# Design review: an antibody Fv against an Actinomycetota response regulator

The target was a response regulator from Actinomycetota, possibly a single domain of it.

Target sequence: MREGLLRCRCEEGCGFSKDEPTSEYRRRPVVSSGPEPTAVKTVLICEDDSNLRTLVRLALGDGYRFFEAPDGPSGLALAHRTQPDLIVLDLMLPGQSGLEVLAELRRADDLAGTPVIVISAWSHSDETAIEAGADRFVAKPFDPNELRDAAVALLEDDGVLD

Starting Fv: VH: QVQLQQPGAELVKPGASVKLSCKASGYTFTDFLMHWVKQRPGRGLEWIGRIIPANGETAYNEKFKSKATLTVDKPSSTAYMALSSLTSADSAVYYCARSIGAATGYFGYWGQGTTLTVSS VL: QAVVTQESALTTSPGETVTLTCRSSTGAITTRHDVNWVQEKPDHLFTGLIGGQNLRVPGVPARFSGSLIGDKAALTITGGQTEDEAIYFCALTGRKRAVFGGGTKLTVL

This is the structural model for those sequences.
């Protein structure tokens, strides 16, 4: 079941619909002699407060493409559909807790390696969030620079290692 | 309790291949990354690479790309590292280490290490 | 590729606070980076201490803490104990790469 779902995660969206039957005619040359322009990274924000979603977008800046979900179930569905490069997840979601959402993300083969930043008003929940599969924790109210730095750490390979 | 079980030692001949194992327990195997680390006396620690058990995706230190191959067996919760074309330079202690988080905190929990001796 | 540098050896006494540092040849270590601290005790006994935004691994004593000091990462042992005598490694990690420092031998006299 999981294997089949993962194989299908972007089949329709990968642009292979009808072209495959005939055309080797349209081969592109693949020559990589220098840095390629990077695709715009996508960030999913799972947070029920629309004002806070706006603050997250402003903190991260306009260099990303954003998807937004107001609750856990819609967030999970959107994560599977869009395959984001980063998820920002509020632990304090109504109905379904953010910890439950996080557990479901980690069980999904197509999302198991996706970086997750947890935001929460409960500053002492950082160890619990990390054990549940979060990659970074940012306490609310958040410093915009701290949130941005966390996103950069998970999305970009800083030149410190190069 | 997170545990990573490795065989204590392997003795192999130059030119052969070996497959080192790391059996995980005490957590859901597919939720975390598995890293491999080499230690030789006087040479410190070298990161070899890592694997995402959920989907088998790997990343390698360039130095080890032609030497090491990382795989997993999900049903047995076991990670493997195959080392090929062994030489005396491959004699070392090899560790598996589990990440702290799902994608970060590389070296939270460690196996006891396997001492590999490559000798004729 | 970065060269990660640590003090080769430090000496402390029981009850004292000691700070180990970790620096990169390629630039300052900042909150944008993930730094891991690992302890090696005799017979190749490795224990993860700190990682993922300077968080302690569950079960690690509270006397261990990670921080940034200037351009360096730091591991502070507050009120060091005799069992803290060990070799301490830092590792500077990115998304798909890791580089270890040379290790610091900590002696507790």
């Amino acid at each position: 079941m999981r294997e089949g779902l993962l194989r299908c995660r972007c089949e329709e969206g990968c642009g292979f619909s009808k072209d495959e039957p005939t055309s080797e005619y349209r081969r592109r040359p693949v020559v990589s002699s220098g840095p390629e322009p990077t695709a715009v990274k996508t960030v999913l924000i799972c947070e029920d407060d629309s004002n806070l979603r706006t603050l997250v977008r402003l903190a991260l800046g306009d260099g990303y493409r954003f998807f937004e979900a107001p609750d856990g179930p819609s967030g999970l569905a959107l994560a599977h559909r869009t395959q984001p490069d980063l998820i920002v997840l509020d632990l304090m979601l109504p109905g379904q807790s953010g910890l439950e959402v996080l557990a479901e993300l980690r069980r999904a083969d197509d999302l198991a390696g996706t970086p997750v930043i947890v935001i929460s008003a409960w500053s002492h929940s950082d160890e619990t969030a990390i054990e549940a599969g979060a990659d970074r924790f940012v306490a609310k109210p958040f410093d915009p620079n701290e949130l941005r730095d966390a996103a950069v750490a998970l999305l970009e390979d800083d030149g410190v290692l190069d | 309790q997170v545990q990573l079980q490795q065989p204590g030692a392997e003795l192999v001949k130059p030119g052969a291949s070996v497959k080192l194992s790391c059996k995980a327990s005490g957590y859901t195997f597919t939720d975390f990354l598995m890293h491999w680390v080499k230690q030789r006396p006087g040479r410190g620690l070298e990161w070899i690479g890592r694997i995402i058990p959920a989907n088998g995706e790997t990343a390698y230190n360039e130095k080890f790309k032609s030497k090491a191959t990382l795989t997993v067996d999900k049903p047995s919760s076991t990670a493997y590292m195959a080392l090929s074309s062994l030489t005396s330079a491959d004699s070392a202690v090899y560790y598996c280490a589990r990440s702290i988080g799902a994608a970060t905190g590389y070296f939270g929990y460690w196996g006891q290490g396997t001492t590999l001796t490559v000798s004729s | 590729q970065a060269v990660v540098t640590q003090e080769s050896a430090l000496t402390t006494s029981p009850g004292e606070t000691v700070t180990l540092t970790c620096r990169s040849s390629t630039g300052a270590i900042t909150t944008r980076h993930d730094v891991n601290w690992v302890q090696e005790k005799p017979d190749h006994l490795f224990t993860g201490l700190i990682g993922g935004q300077n968080l302690r691994v569950p079960g690690v004593p509270a006397r261990f803490s990670g921080s940034l000091i200037g351009d360096k990462a730091a591991l502070t042992i507050t009120g060091g104990q005799t069992e803290d005598e060990a070799i301490y490694f830092c590792a500077l990690t990115g998304r798909k790469r890791a580089v270890f420092g040379g290790g610091t031998k900590l002696t507790v006299l």

All structures and binding outcomes here were predicted by computation, and none was measured.

## R to L at position L:32

The first mutant replaced L:R32 (H: and L: mark the Fv's sequentially numbered heavy and light chains; target residues have no prefix). This arginine lay against V152 and formed a salt bridge with D149, but sat near the positive R148.

The mutant came out ahead in the prediction and became the running best. Leucine packed against D149, V152 and V160, while D158 traded its hydrogen bond with L:H33 for bonds to the CDR-L3 backbone. Relieving charge repulsion and covering the valines probably outweighed the lost salt bridge.

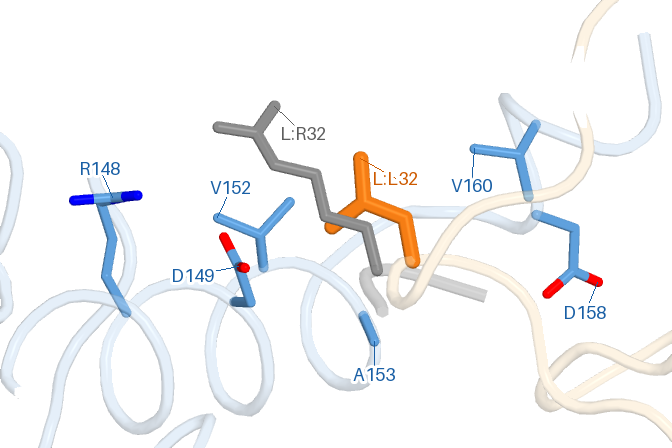
R to L at position L:32, with the old side chain gray, the new one orange, and target residues including R148, D149, V152 and V160 blue. Each close-up shows one of several predicted models, with close polar atoms joined by dashes; the text counts only contacts that most of the models share.

## R to Y at position L:95

In CDR-L3, L:R95 paired with D135, hydrogen-bonded to G113 and D158, and rested on P115 and L154. Tyrosine was predicted to diminish binding sharply. Only the P115 contact survived, suggesting that a neutral ring could not replace arginine's charge and reach.

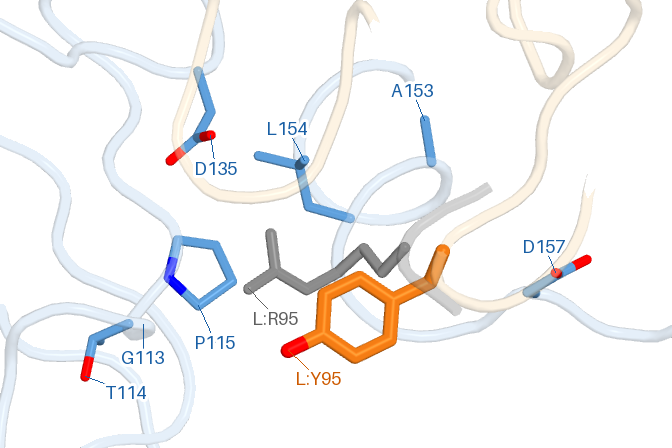
R to Y at position L:95, near G113, P115, D135 and L154.

## I to V at H:52, A to V at H:102, Y to W at H:106, R to K at L:97

Before these substitutions, H:I52 grazed A112 and G113, H:A102 leaned on R106, and H:Y106 had no consistent target contact. L:R97 engaged D158 and L161 and formed a salt bridge with D162.

This mutant came out far behind in the prediction. It could not be placed reliably on the target, so no single substitution could be blamed.

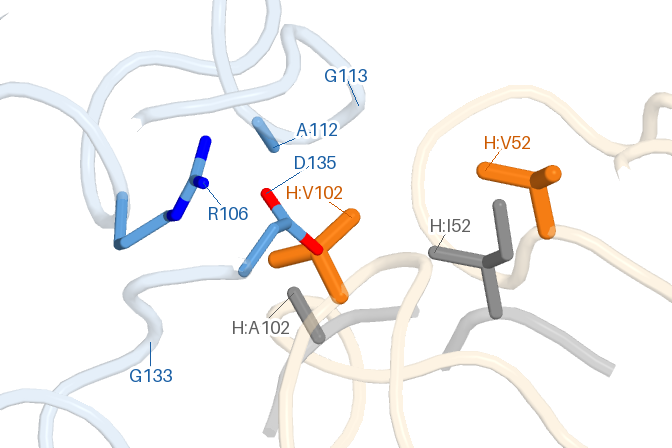
A to V at H:102 and I to V at H:52, with R106, A112 and G113.

## G to Y at position L:94

L:G94, in CDR-L3, only brushed D158 and L161. With tyrosine there, predicted binding fell steeply. No dependable complex emerged; the ring may have lacked room, or the loop may have needed glycine's flexibility.

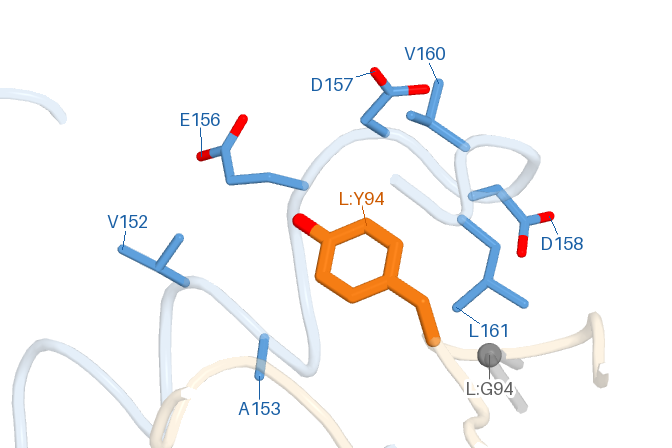
G to Y at position L:94, beside D158, V160 and L161.

## F to N at position H:32

The ring of H:F32, in CDR-H1, lay against E131. Asparagine came out behind in the prediction. It made no lasting contact, probably being too small to cover that surface, and L:Q53 also lost its hold on R136 and F137.

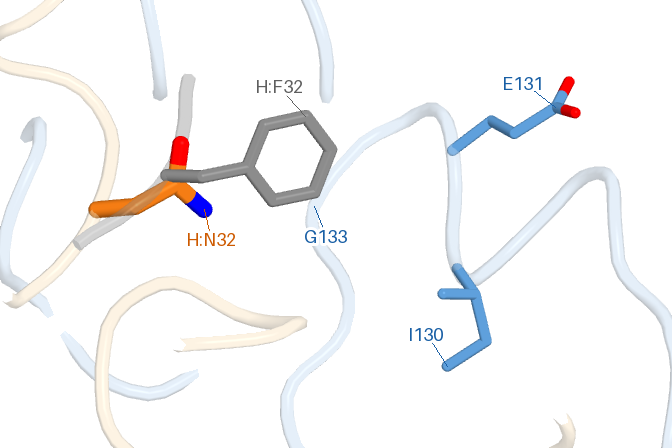
F to N at position H:32, with I130, E131 and G133.

## I to M at H:52, G to F at H:101, L to E at L:32, G to P at L:94

L:L32 packed against D149, V152 and V160. The others made glancing contacts: H:I52 with A112 and G113, H:G101 with I130 and A134, and L:G94 with D158 and L161.

Together, the substitutions were predicted to diminish binding greatly, leaving the binding geometry uncertain. Glutamate beside the acidic D149 was one plausible cause, but replacing either glycine could also have disturbed a loop.

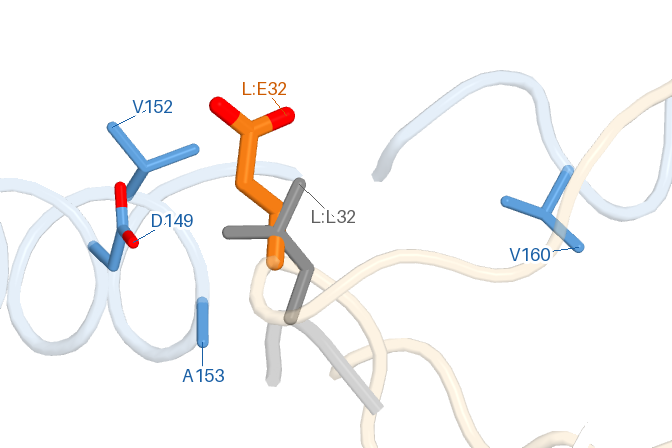
L to E at position L:32, facing D149, V152, A153 and V160.

## I to D at position H:100

H:I100, in CDR-H3, made a hydrophobic contact with I130. The prediction put the aspartate mutant far behind the running best. No reliable placement was found, plausibly because burying a charge against isoleucine is costly.

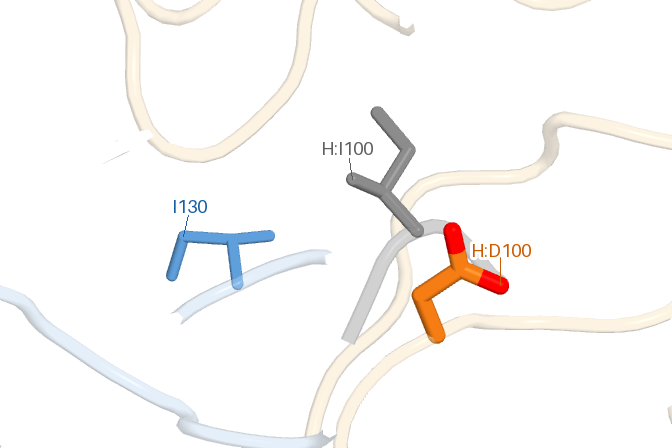
I to D at position H:100, next to I130.

## Q to Y at position L:53

In CDR-L2, L:Q53 lay along R136 and hydrogen-bonded to the F137 backbone. Tyrosine was predicted to diminish binding. The Fv shifted and the ring merely skimmed E146, apparently unable to reproduce glutamine's fit.

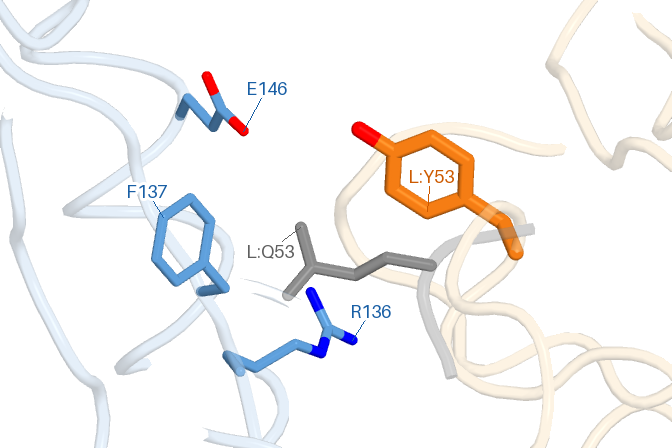
Q to Y at position L:53, with R136, F137 and E146.

## A to G at position H:102

The running best still carried only the L:32 leucine, and its H:A102, in CDR-H3, touched R106. Glycine was predicted to boost binding and was carried forward.

Its backbone hydrogen-bonded to D135 and to the G133 backbone, while neighbouring H:A103 reached G113. Removing the methyl group probably let the loop settle into these bonds.

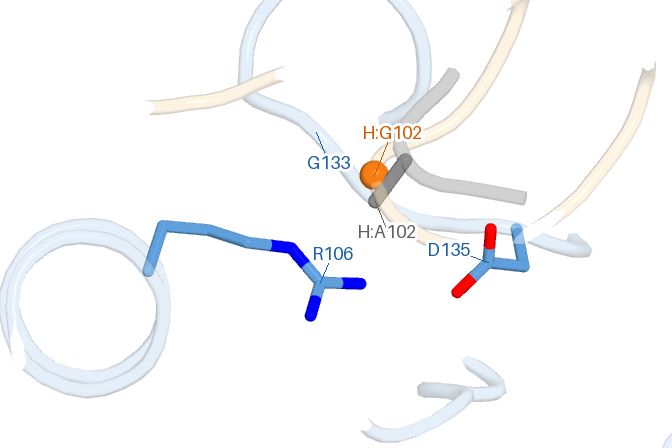
A to G at position H:102, among R106, G133 and D135.

## G to S at position H:101

Beside the new glycine, H:G101 lightly touched G133, A134 and D135. Serine came out far behind in the prediction. The Fv moved, serine made only faint contacts, and H:A103 left G113. These changes hardly explained so large a drop, though serine may have restricted the loop's shape.

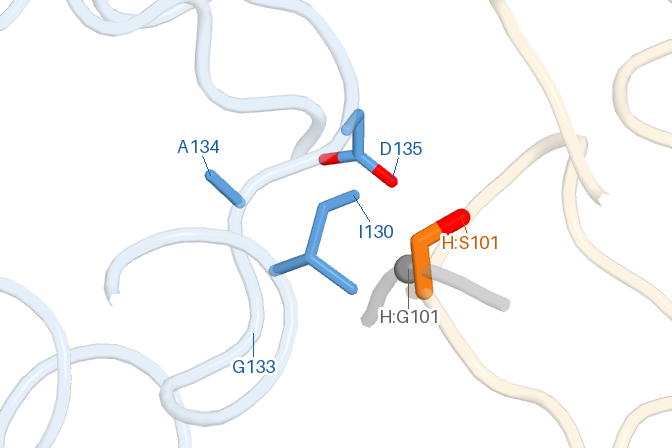
G to S at position H:101, near I130, G133, A134 and D135.

## A to V at H:54, G to S at H:101, G to A at H:102, L to P at L:55

H:A54, in CDR-H2, grazed R106, D109 and A112, and L:L55, in CDR-L2, rested on I130. H:G101 skimmed G133 through D135, while H:G102 made its backbone bonds to G133 and D135.

The combination came out ahead in the prediction and became the running best, restoring the original alanine at H:102. In a shifted complex, H:V54 packed against R107 and A112, H:S101 hydrogen-bonded to the I130 backbone, and H:A102 regained R106. L:P55 had no stable contact.

Serine had fared badly alone, so its effect apparently depended on the accompanying substitutions. None could be credited individually.

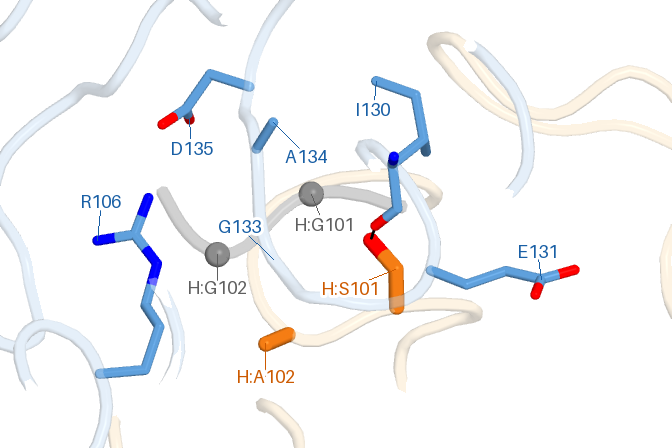
G to A at H:102 and G to S at H:101, with R106, I130, G133 and D135.

## A to Y at H:103, Q to I at L:53, L to R at L:92, K to Q at L:96

H:A103 sat against G133 and D135, L:Q53 against I130 and R136, and L:L92 against L161. The L:K96 backbone bonded to D158.

This set was predicted to diminish binding. H:Y103 reached R106, A112 and G133, L:I53 kept only I130, L:R92 paired with D162, and L:Q96 bonded to D157. Lost packing on R136 and L161, with L:R95 now near the like-charged R106, may have outweighed the gains.

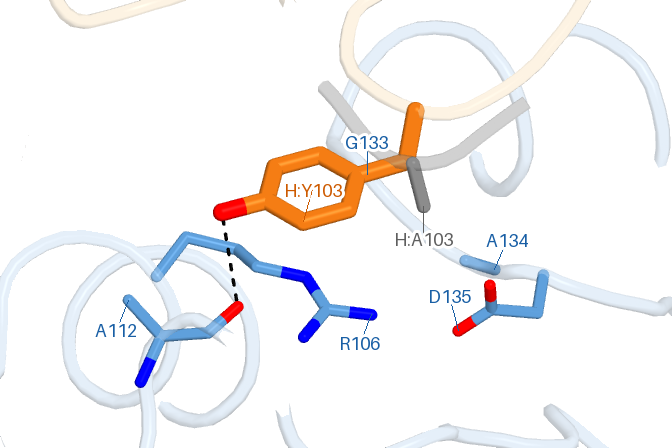
A to Y at position H:103, with R106, A112, G133 and D135.

## G to Y at position L:94, in the updated background

In the running best, L:G94 still made only slight contact with D158 and L161. Tyrosine again came out far behind in the prediction. The complex was again poorly defined, suggesting a local constraint that substitutions elsewhere had not relieved.

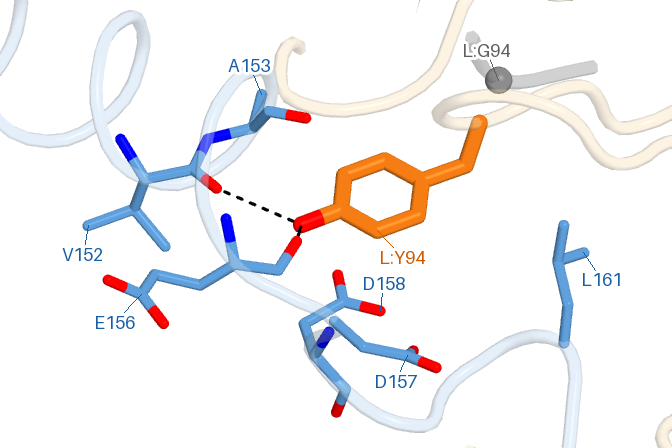
G to Y at position L:94, near D157, D158 and L161.

## N to I at position H:55

H:N55, in CDR-H2, touched D109 and hydrogen-bonded to its backbone. Predicted binding was greatly diminished with isoleucine. It still touched D109 but lost the bond, and H:A103 slipped off G133. The polar amide therefore seemed to matter more than contact alone.

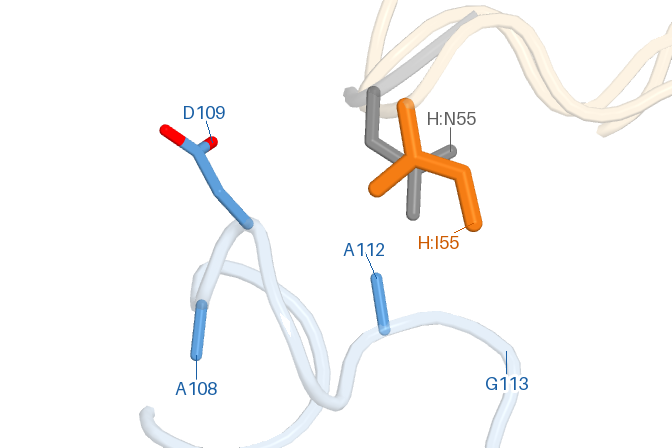
N to I at position H:55, beside A108, D109 and A112.

## I to L at H:52, N to T at H:55, L to Q at L:32, R to Q at L:95

H:I52 brushed A112 and G113, and H:N55 bonded to D109. L:L32 covered D149, V152, A153 and V160, while L:R95 paired with D135 and also engaged G113, P115, L154 and D158.

The prediction placed this mutant far behind, without a trustworthy arrangement on the target. Altering several well-connected residues probably removed too much support, though their effects could not be separated.

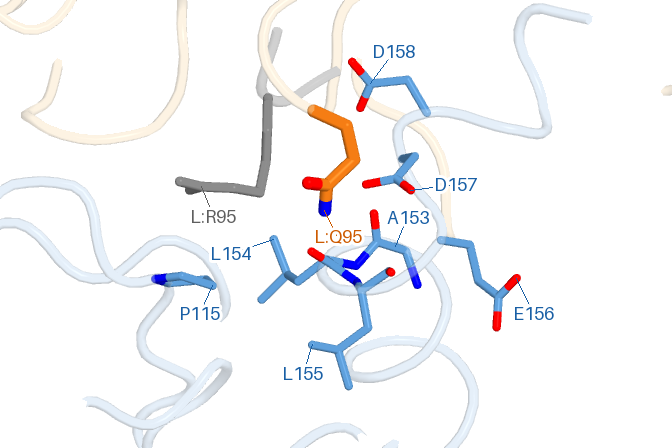
R to Q at position L:95, laid onto the earlier design's pose, with P115, L154 and D158.

## The overall best design

The best design came out far ahead of the start in the prediction, with a confidently modelled interface. It carried A to V at H:54, G to S at H:101, R to L at L:32 and L to P at L:55.

Final Fv: VH: QVQLQQPGAELVKPGASVKLSCKASGYTFTDFLMHWVKQRPGRGLEWIGRIIPVNGETAYNEKFKSKATLTVDKPSSTAYMALSSLTSADSAVYYCARSISAATGYFGYWGQGTTLTVSS VL: QAVVTQESALTTSPGETVTLTCRSSTGAITTLHDVNWVQEKPDHLFTGLIGGQNPRVPGVPARFSGSLIGDKAALTITGGQTEDEAIYFCALTGRKRAVFGGGTKLTVL

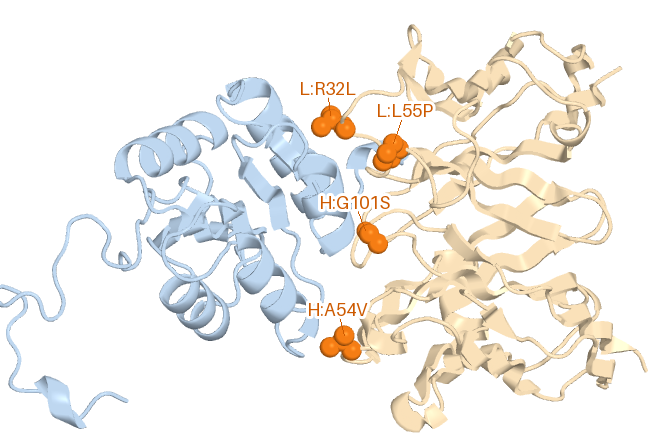
The whole final complex, with the target pale blue, the Fv pale orange, and side chains that differ from the start as orange spheres.

## What this target wants from a binder

On the light chain, the predictions favored leucine at L:32 against V152, A153 and V160, and arginine at L:95 reaching D135. The CDR-L3 backbone held D158, L:L92 covered L161, and L:R97 paired with D162. Near R136, L:D34 supplied a negative charge, and glutamine suited L:53 better than tyrosine.

On the heavy chain, they favored an amide at H:55 for the D109 backbone and hydrophobic side chains at H:32 and H:100. Small residues at H:101 to H:103 fitted the surface around R106, I130 and D135, and were best judged in combination.

The predictions argued against tyrosine at L:94 or L:95, a negative charge at H:100, and trading the H:55 hydrogen bond for hydrophobic bulk.